# A nanobody against a HicA family toxin

## The starting interface

The starting design is a 126-residue nanobody that sets all three of its CDR loops against an addiction module toxin of the HicA family, from Bacteria candidate phyla. Every structure and effect described here is computed by prediction, with nothing measured.

Target sequence: MTDDLGWRELINLAGVCWFVIFEGGKHTKVKAKSGKFITTIPRHHKLDRNLVKGIIKQFRLFGCDC

Starting nanobody: QVQLQESGGGLVAAGGSLRLSCAASGNISFLIWRGWYRQAPGKERELVASIILGIREHYADSVKGRFTISRDNAKNTVYLAMASLKPEDTAVYYCAASGLSPLGFKKKVKGRYDYWGQGTQVTVSS

Here is the predicted structure of the unmutated complex.
């Protein structure tokens, strides 16, 4: 419960997975090194659990061991 | 500087259980990914399990249902509970940690850090 994921944690994970991060004010874009779009991450301290699951699923599809 | 120390390896009979520990020292708050790899003689190192912030786990197919990764943030320690051990689980087990440093968020500088332990031997006798 105390480990709810937010923008900071998901951006950190994207970095761990060698994804590329593009800042965009309210949202951050995440792309693979190939340039292919993966997802966007809202810039909030805590994110909805279903949204987090969806983002992590996209990271996995692009080869993240998460 | 971060250091990782594995413990808990040893010799165990097939069907038995072991719990590996990976204690981290230093400033580890940015290391959101923790994992266990193993390498058997003559084989490539393979990911066994990983965990994000103590709440999201991933397992290799060969260990699903038998191994459990967990995290104790108060002790800066990650565990790998291994049950129903088989001779093919015999390997040196390495813990690992990765994270993007705070500087990497702000300056568009690659700040990914990777740390490895020294390894601990697990031997499963038939």
């Amino acid at each position: 419960m105390t480990d709810d994921l937010g923008w900071r944690e998901l951006i950190n994970l994207a970095g761990v997975c060698w994804f590329v991060i593009f800042e965009g004010g309210k949202h951050t874009k995440v792309k693979a090194k190939s340039g292919k779009f993966i997802t966007t991450i809202p810039r909030h301290h805590k994110l909805d659990r279903n949204l987090v699951k969806g983002i992590i699923k996209q990271f996995r599809l692009f080869g993240c061991d998460c | 500087q971060v250091q990782l120390q594995e413990s808990g390896g040893g010799l165990v009979a097939a069907g038995g259980s072991l719990r590996l520990s990976c204690a981290a020292s230093g400033n580890i708050s940015f290391l959101i990914w923790r994992g266990w790899y193993r390498q058997a003689p003559g084989k490539e190192r393979e990911l066994v399990a990983s965990i994000i912030l103590g709440i999201r786990e991933h397992y290799a197919d060969s260990v699903k249902g038998r191994f459990t990764i967990s995290r104790d943030n108060a002790k800066n320690t990650v565990y790998l509970a291994m049950a129903s051990l088989k001779p093919e689980d015999t390997a040196v087990y390495y813990c690992a940690a990765s994270g993007l440093s705070p500087l990497g968020f702000k300056k568009k500088v690659k700040g990914r850090y990777d740390y490895w332990g020294q390894g601990t031997q697990v031997t499963v006798s038939s």

Numbering is sequential along each chain, with no antibody scheme applied. Residues belong to the binder unless marked as the target's.

In CDR1, F30, I32 and W33 line a target helix at N12, L13 and V16. In CDR2, I52, L53 and I55 cover target L5, E9, L13 and C66, while framework L47 meets target D65. In CDR3, S98, L100, F105 and R112 follow the target from R8 to W18.

## The CDR2 edge and CDR3 flank

Variant 1. R56 sits close to target R60, another positive residue. True or false: R56->D makes the nanobody a weaker predicted binder.

Result: False, predicted binding becomes much stronger, and this is now the current lead. D56 forms a salt bridge with target R60 and touches target I56. W33 and S50 also gain contact with target C66, and I52 with target I56. Turning repulsion into attraction probably explains the gain.

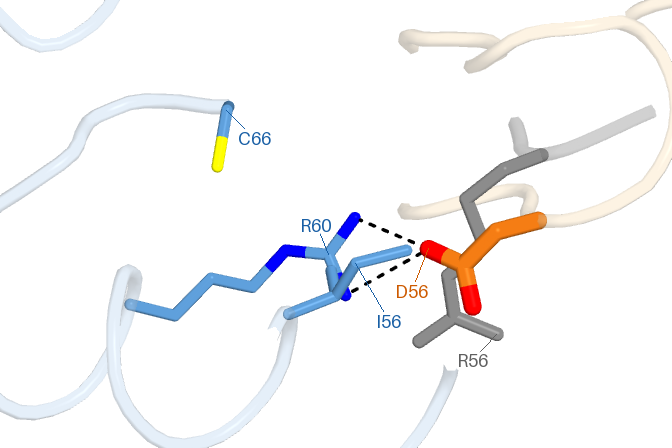
R56->D with target I56, R60 and C66, showing the old side chain in gray, the new in orange and target residues in blue. The close-ups each come from a single predicted structure, whose polar contacts are dashed; the description keeps to bonds found in a majority of the models.

Variant 2. V109 in CDR3 has no steady target contact. How would you summarise the predicted binding consequence of V109->S?

Result: Predicted binding is about the same, and the edit is not kept. S109 rests against target W18, apparently to little effect.

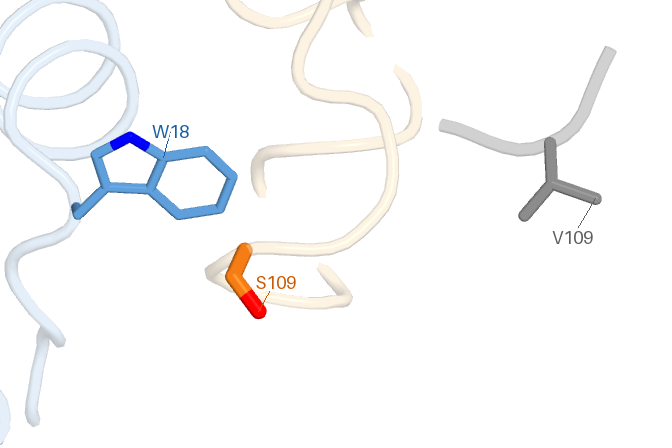
V109->S with target W18, the old binder overlaid on the new pose.

## Along the target helix

Variant 3. W33 in CDR1 lies against target V16 and C66. Does W33->I hurt predicted binding?

Result: Yes, predicted binding suffers greatly, so W33 stays. I33 makes no lasting contact, and in the shifted pose I32 leaves target N12 and L13. Isoleucine is probably too small to span the surface that the indole ring covers.

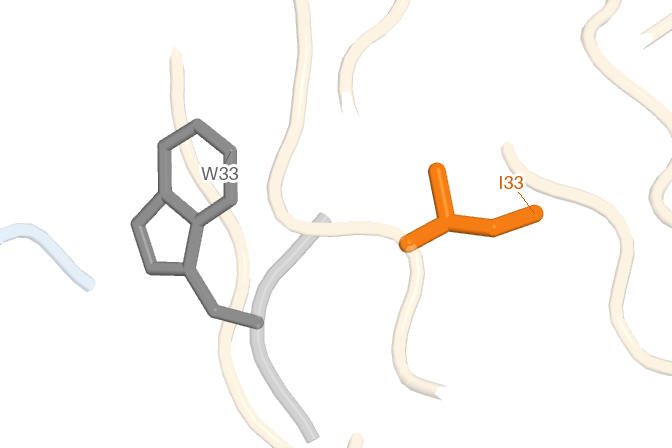
W33->I, the old binder overlaid on the new pose, with no target residue near enough to draw.

Variant 4. F30 in CDR1 has a backbone hydrogen bond to target N12. Does F30->H disrupt the modelled association?

Result: Yes, modelled association weakens, and F30 is retained. H30 keeps the same bond, so the contacts do not explain the loss.

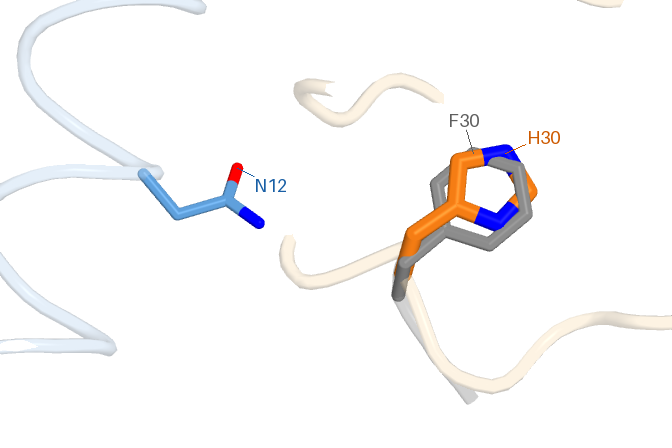
F30->H with target N12.

Variant 5. L100 in CDR3 touches target N12 and G15, and its backbone hydrogen-bonds to that asparagine. Would L100->P be a step backward in predicted binding?

Result: Yes, a large predicted setback, and the edit is dropped. The binder can no longer be placed reliably. Proline lacks a backbone NH and restricts the loop, either of which could disturb the fit.

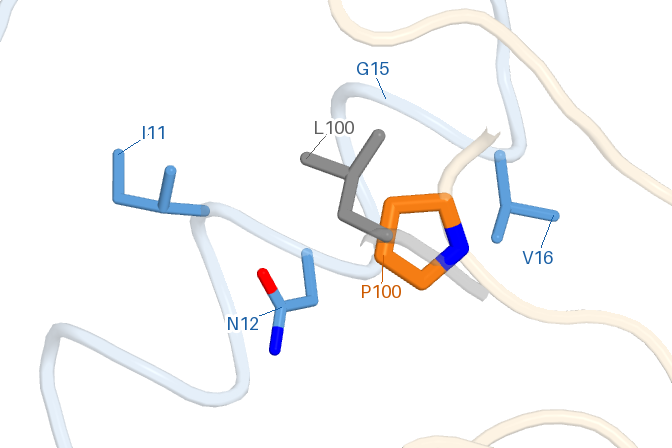
L100->P with target I11, N12, G15 and V16.

Variant 6. I32 contacts target N12 and L13, I55 contacts target L5, and D114 in CDR3 grazes target W18. True or false: I32->L, I55->D and D114->W together weaken predicted binding.

Result: True, it is predicted to be far weaker, and none is kept. The pose is uncertain. A charge beside target L5 may be costly, but the effects of the three edits cannot be separated here.

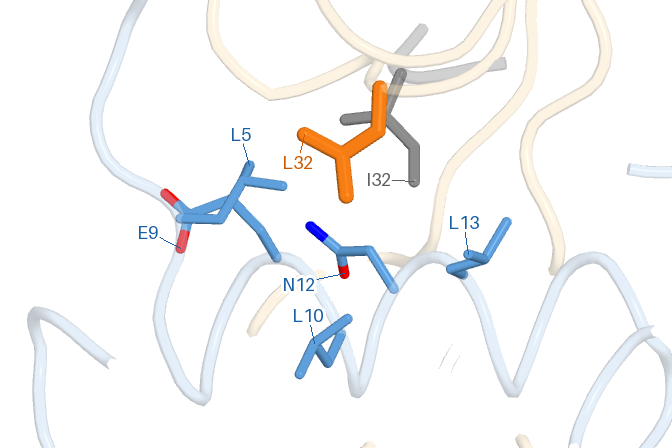
I32->L with target L5, E9, L10, N12 and L13.

Variant 7. L100 sits over target N12 and G15. What is the predicted binding consequence of L100->M?

Result: Greatly reduced predicted binding, with no dependable pose, so L100 stays. Methionine is hydrophobic and keeps the backbone NH, which suggests that leucine's particular shape matters too.

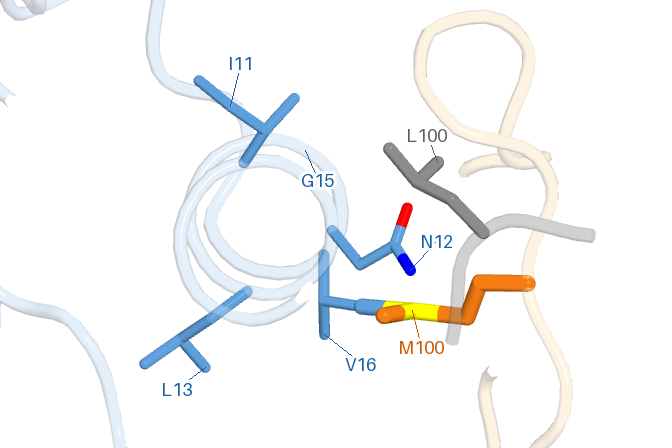
L100->M with target I11, N12, L13, G15 and V16.

Variant 8. S50 in CDR2 hydrogen-bonds to the backbone of target C66, S98 touches target V16, and L100 meets target N12 and G15. Do S50->Q, S98->N and L100->I together hurt predicted binding?

Result: Yes, the predicted loss is severe, and all are discarded. No convincing placement emerges. Larger polar side chains or altered branching could crowd the interface, but no single edit can be blamed.

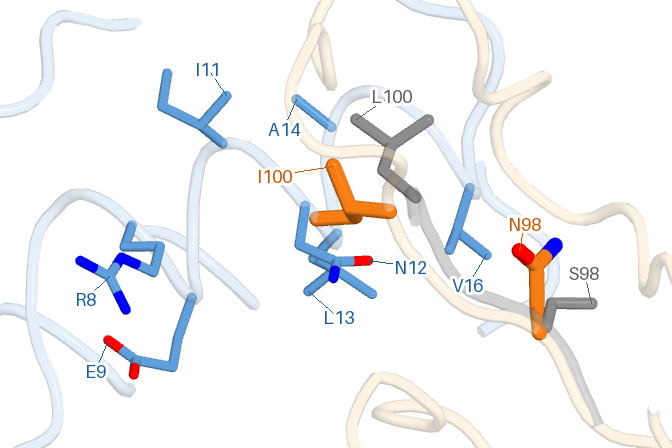
L100->I and S98->N overlaid on the earlier pose, with target R8, E9, I11, N12, L13, A14 and V16.

Variant 9. I32 meets target N12 and L13, and I55 meets target L5. R112 hydrogen-bonds to the backbone of target G15 and V16 and lies against target V16 and W18. Do I32->E, I55->V and R112->L together disrupt modelled association?

Result: Yes, modelled association is badly disrupted, and the current lead stands. The pose is unresolved. Leucine cannot supply arginine's side-chain hydrogen bonds, though that is only one possible cause.

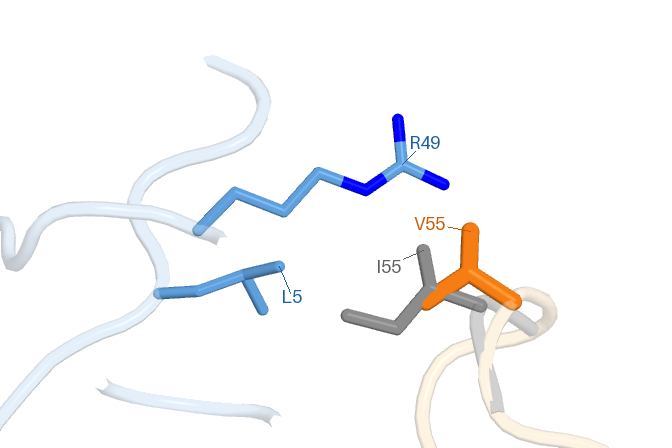
I55->V overlaid on the earlier pose, with target L5 and R49.

Variant 10. S98 in CDR3 rests on target V16. Would S98->G set predicted binding back?

Result: Yes, predicted binding worsens sharply, and S98 remains. G98 only brushes target N12 and V16. The binder moves, gaining a salt bridge from R71 to target D3 but losing the F30 and I32 contacts with target N12. Glycine may loosen the loop as well as removing a small packing surface.

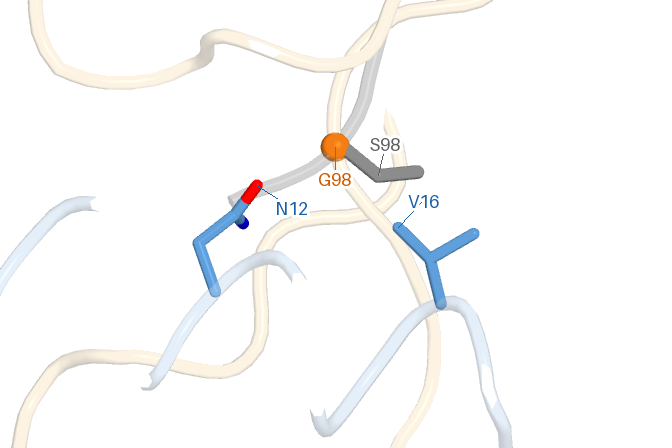
S98->G with target N12 and V16, the old binder overlaid on the new pose.

## CDR2 and its neighbouring loops

Variant 11. L53 in CDR2 lies against target L5 and E9. True or false: L53->K weakens predicted binding.

Result: False, predicted binding strengthens, and L53->K joins R56->D in the current lead. K53 forms a salt bridge with target D3. The pose adjusts: I32 trades its earlier packing for target E9 and a backbone hydrogen bond to target N12, W33 reaches target L13, and S50 loses its bond to target C66. Lysine plausibly suits this acidic neighbourhood, although the rearrangement may also contribute.

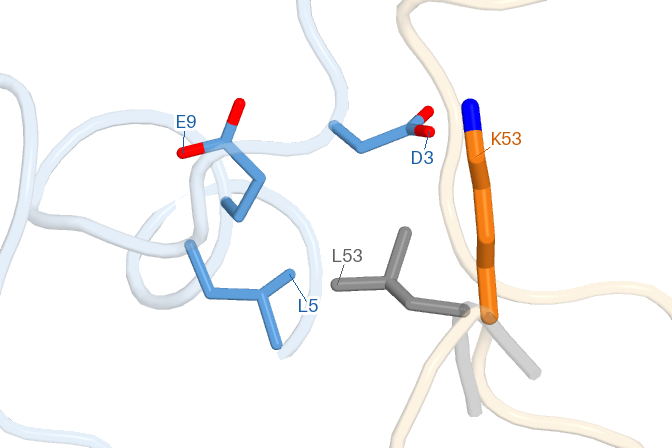
L53->K with target D3, L5 and E9.

Variant 12. D56 holds the salt bridge to target R60. How would you summarise the predicted effect of D56->G?

Result: Greatly reduced predicted binding, so D56 stays. G56 has no stable contact, and the pose shifts. Since both arginine and glycine fare much worse than aspartate, the attraction itself appears valuable, beyond the relief of repulsion.

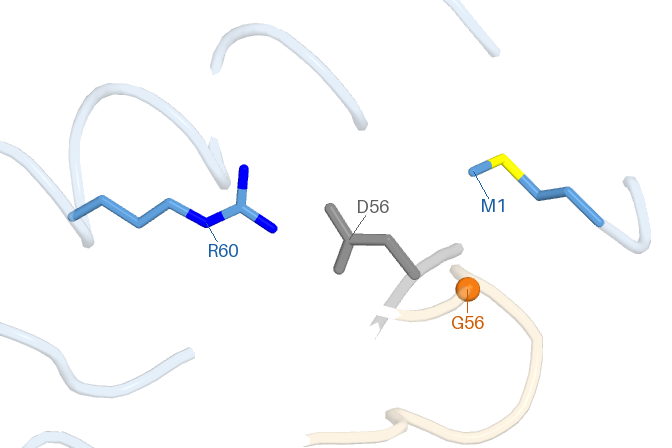
D56->G with target M1 and R60.

Variant 13. I32 in CDR1 now touches target E9 and has a backbone hydrogen bond to target N12. Does I32->L alone hurt predicted binding?

Result: Yes, predicted binding falls steeply, and the edit is rejected. L32 still touches target E9, but both it and L100 lose their hydrogen bonding to target N12. Isoleucine's branch next to the backbone may help position CDR1 and, indirectly, CDR3.

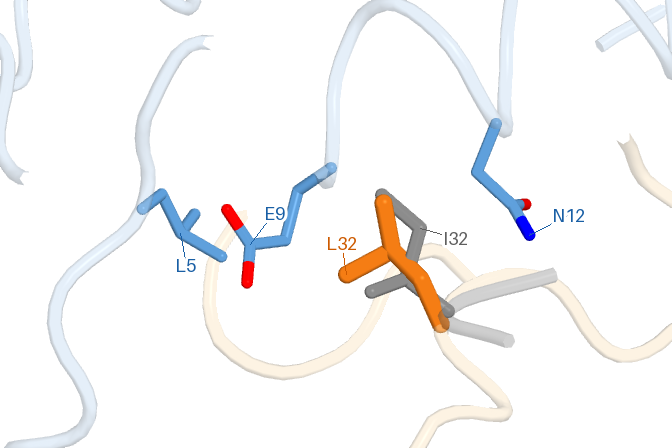
I32->L with target L5, E9 and N12.

Variant 14. H58 in CDR2 contacts target D65 and C66. L100 contacts target I11 and G15 and hydrogen-bonds to target N12, while K107 in CDR3 has no regular partner. Do H58->K, L100->P and K107->G together disrupt modelled association?

Result: Yes, modelled association is much weaker, and none is carried forward. In a shifted pose, K58 touches target C66 and the like-charged target R60. P100 touches target N12 without hydrogen bonding, and G107 skims target I21, F22 and E23. Proline is a suspect given variant 5, but its share here is unknown.

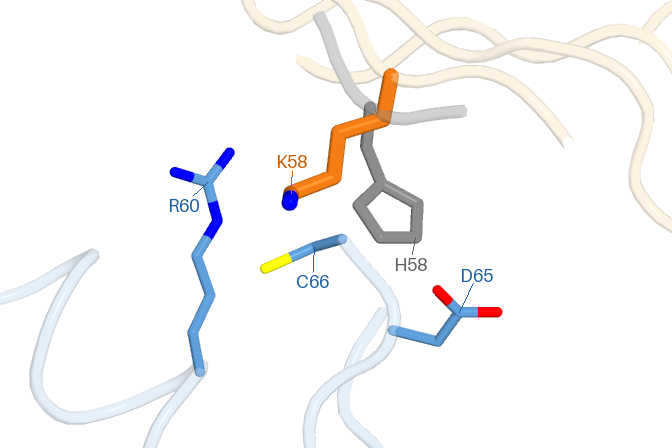
H58->K with target R60, D65 and C66.

Variant 15. K107 makes no consistent target contact. Would K107->G alone be a step backward in predicted binding?

Result: Yes, predicted binding is far worse, so K107 stays. G107 also lacks a steady partner, yet the binder shifts, and I32 and G54 lose backbone hydrogen bonds to target N12 and R49, respectively. Contacts at the edited position cannot explain this, though extra loop flexibility might.

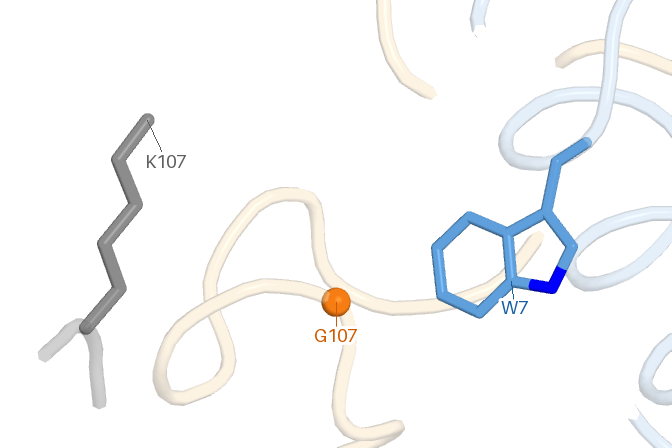
K107->G with target W7, the old binder overlaid on the new pose.

Variant 16. H58 touches target D65 and C66. In CDR3, F105 now lies against target W7 and H45, and V109 has no steady contact. True or false: H58->K, F105->R and V109->S together weaken predicted binding.

Result: False, predicted binding is stronger, and all three enter the current lead. K58 touches target C66 near the positive target R60, while R105 and S109 have no lasting partners. F30 gains packing against target R8 and N12, and L31 against target N12, although I32 and L100 give up some hydrogen bonding there. The added CDR1 packing may help, but no one edit can take the credit.

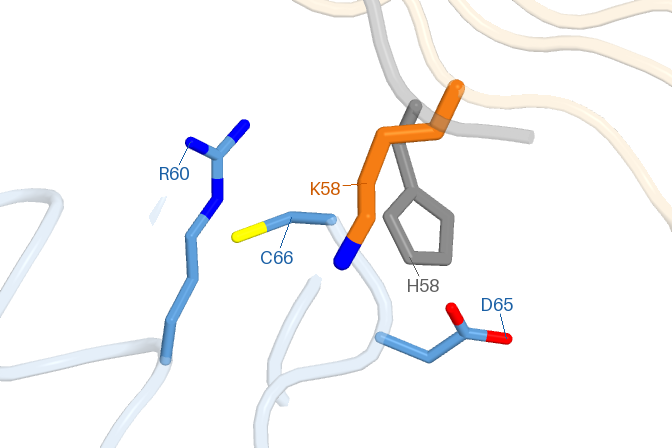
H58->K with target R60, D65 and C66.

## Around target W18 and L13

Variant 17. R112 in CDR3 lies along target G15, V16 and W18 and hydrogen-bonds to the backbone of target V16. What is the predicted binding consequence of R112->F?

Result: Much reduced predicted binding, and R112 is retained. F112 touches only target G15, and L100 loses target I11 and I21. The rigid ring probably cannot replace arginine's long reach and hydrogen-bonding tip.

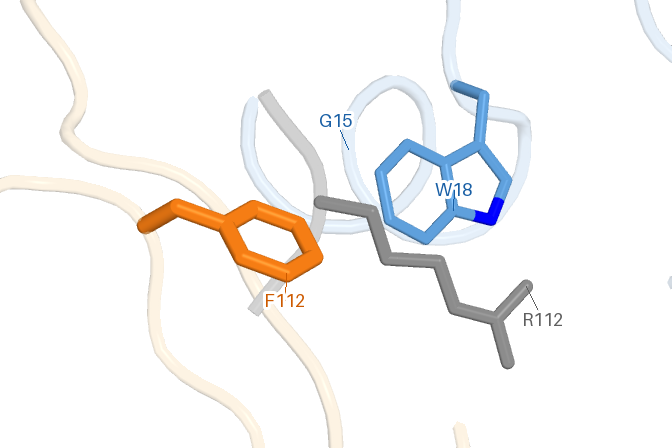
R112->F with target G15 and W18, the old binder overlaid on the new pose.

Variant 18. I52 in CDR2 nestles among target L13, I56 and C66. Does I52->T hurt predicted binding?

Result: Yes, predicted binding drops heavily, with no trustworthy pose, so I52 stays. Smaller, polar threonine is likely a poor match for this hydrophobic patch.

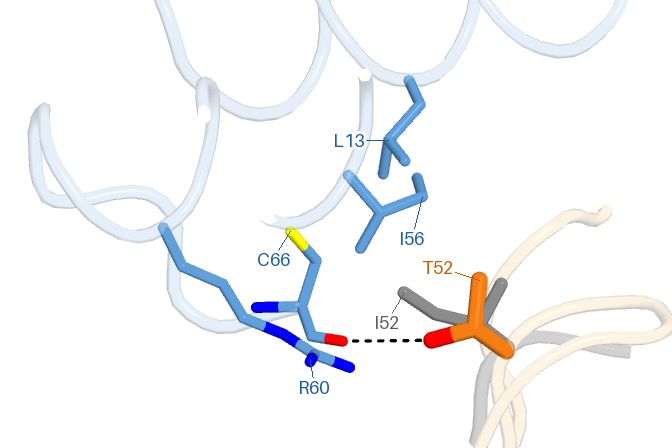
I52->T with target L13, I56, R60 and C66.

Variant 19. I32 now touches target L5 and E9, while K106 and K110 in CDR3 have no steady contacts. Do I32->L, K106->P and K110->G together disrupt modelled association?

Result: Yes, modelled association is severely disrupted, and the current lead is unchanged. The binder's placement is uncertain. I32->L is harmful alone in variant 13, but proline and glycine could also reshape CDR3.

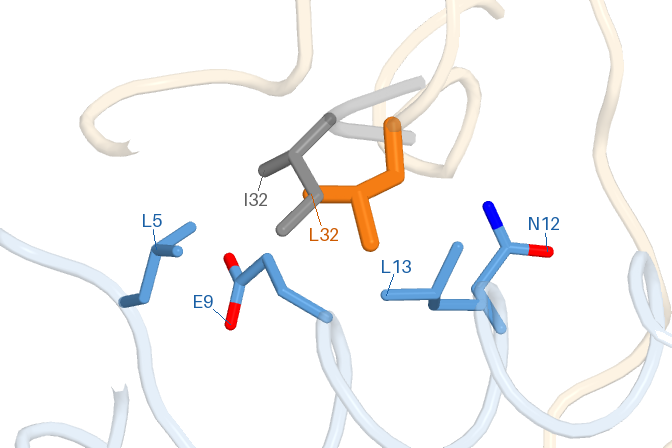
I32->L with target L5, E9, N12 and L13.

## The whole interface

The best design is variant 16, carrying L53->K, R56->D, H58->K, F105->R and V109->S. Its interface is confidently modelled, and its predicted binding is far better than that of the starting design.

Final nanobody: QVQLQESGGGLVAAGGSLRLSCAASGNISFLIWRGWYRQAPGKERELVASIIKGIDEKYADSVKGRFTISRDNAKNTVYLAMASLKPEDTAVYYCAASGLSPLGRKKKSKGRYDYWGQGTQVTVSS

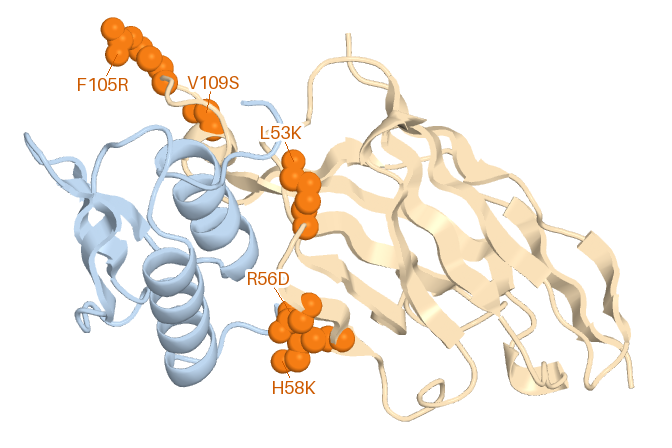
The final complex, with the target in pale blue, the binder in pale orange and side chains that differ from the start as orange spheres.

The predictions favor a binder that covers the hydrophobic patch of target L13, V16, I56 and C66 with a large aromatic at position 33 and a nonpolar isoleucine at 52. Beside that patch, they favor aspartate at 56, facing target R60. Lysine is preferred to leucine at 53, although its salt bridge to target D3 is not among the final design's contacts.

Along the target helix, the predictions favor phenylalanine at 30, isoleucine at 32, serine over glycine at 98, and leucine at 100, whose backbone bonds to target N12. Arginine at 112 supplies both packing and a hydrogen bond to the target backbone.

They argue against a positive charge at 56, smaller side chains at 33 or 52, proline at 100, and even mild swaps such as I32->L or L100->M. Glycine fares poorly at 56, 98 and 107, the last a reminder that a residue can matter without steadily touching the target.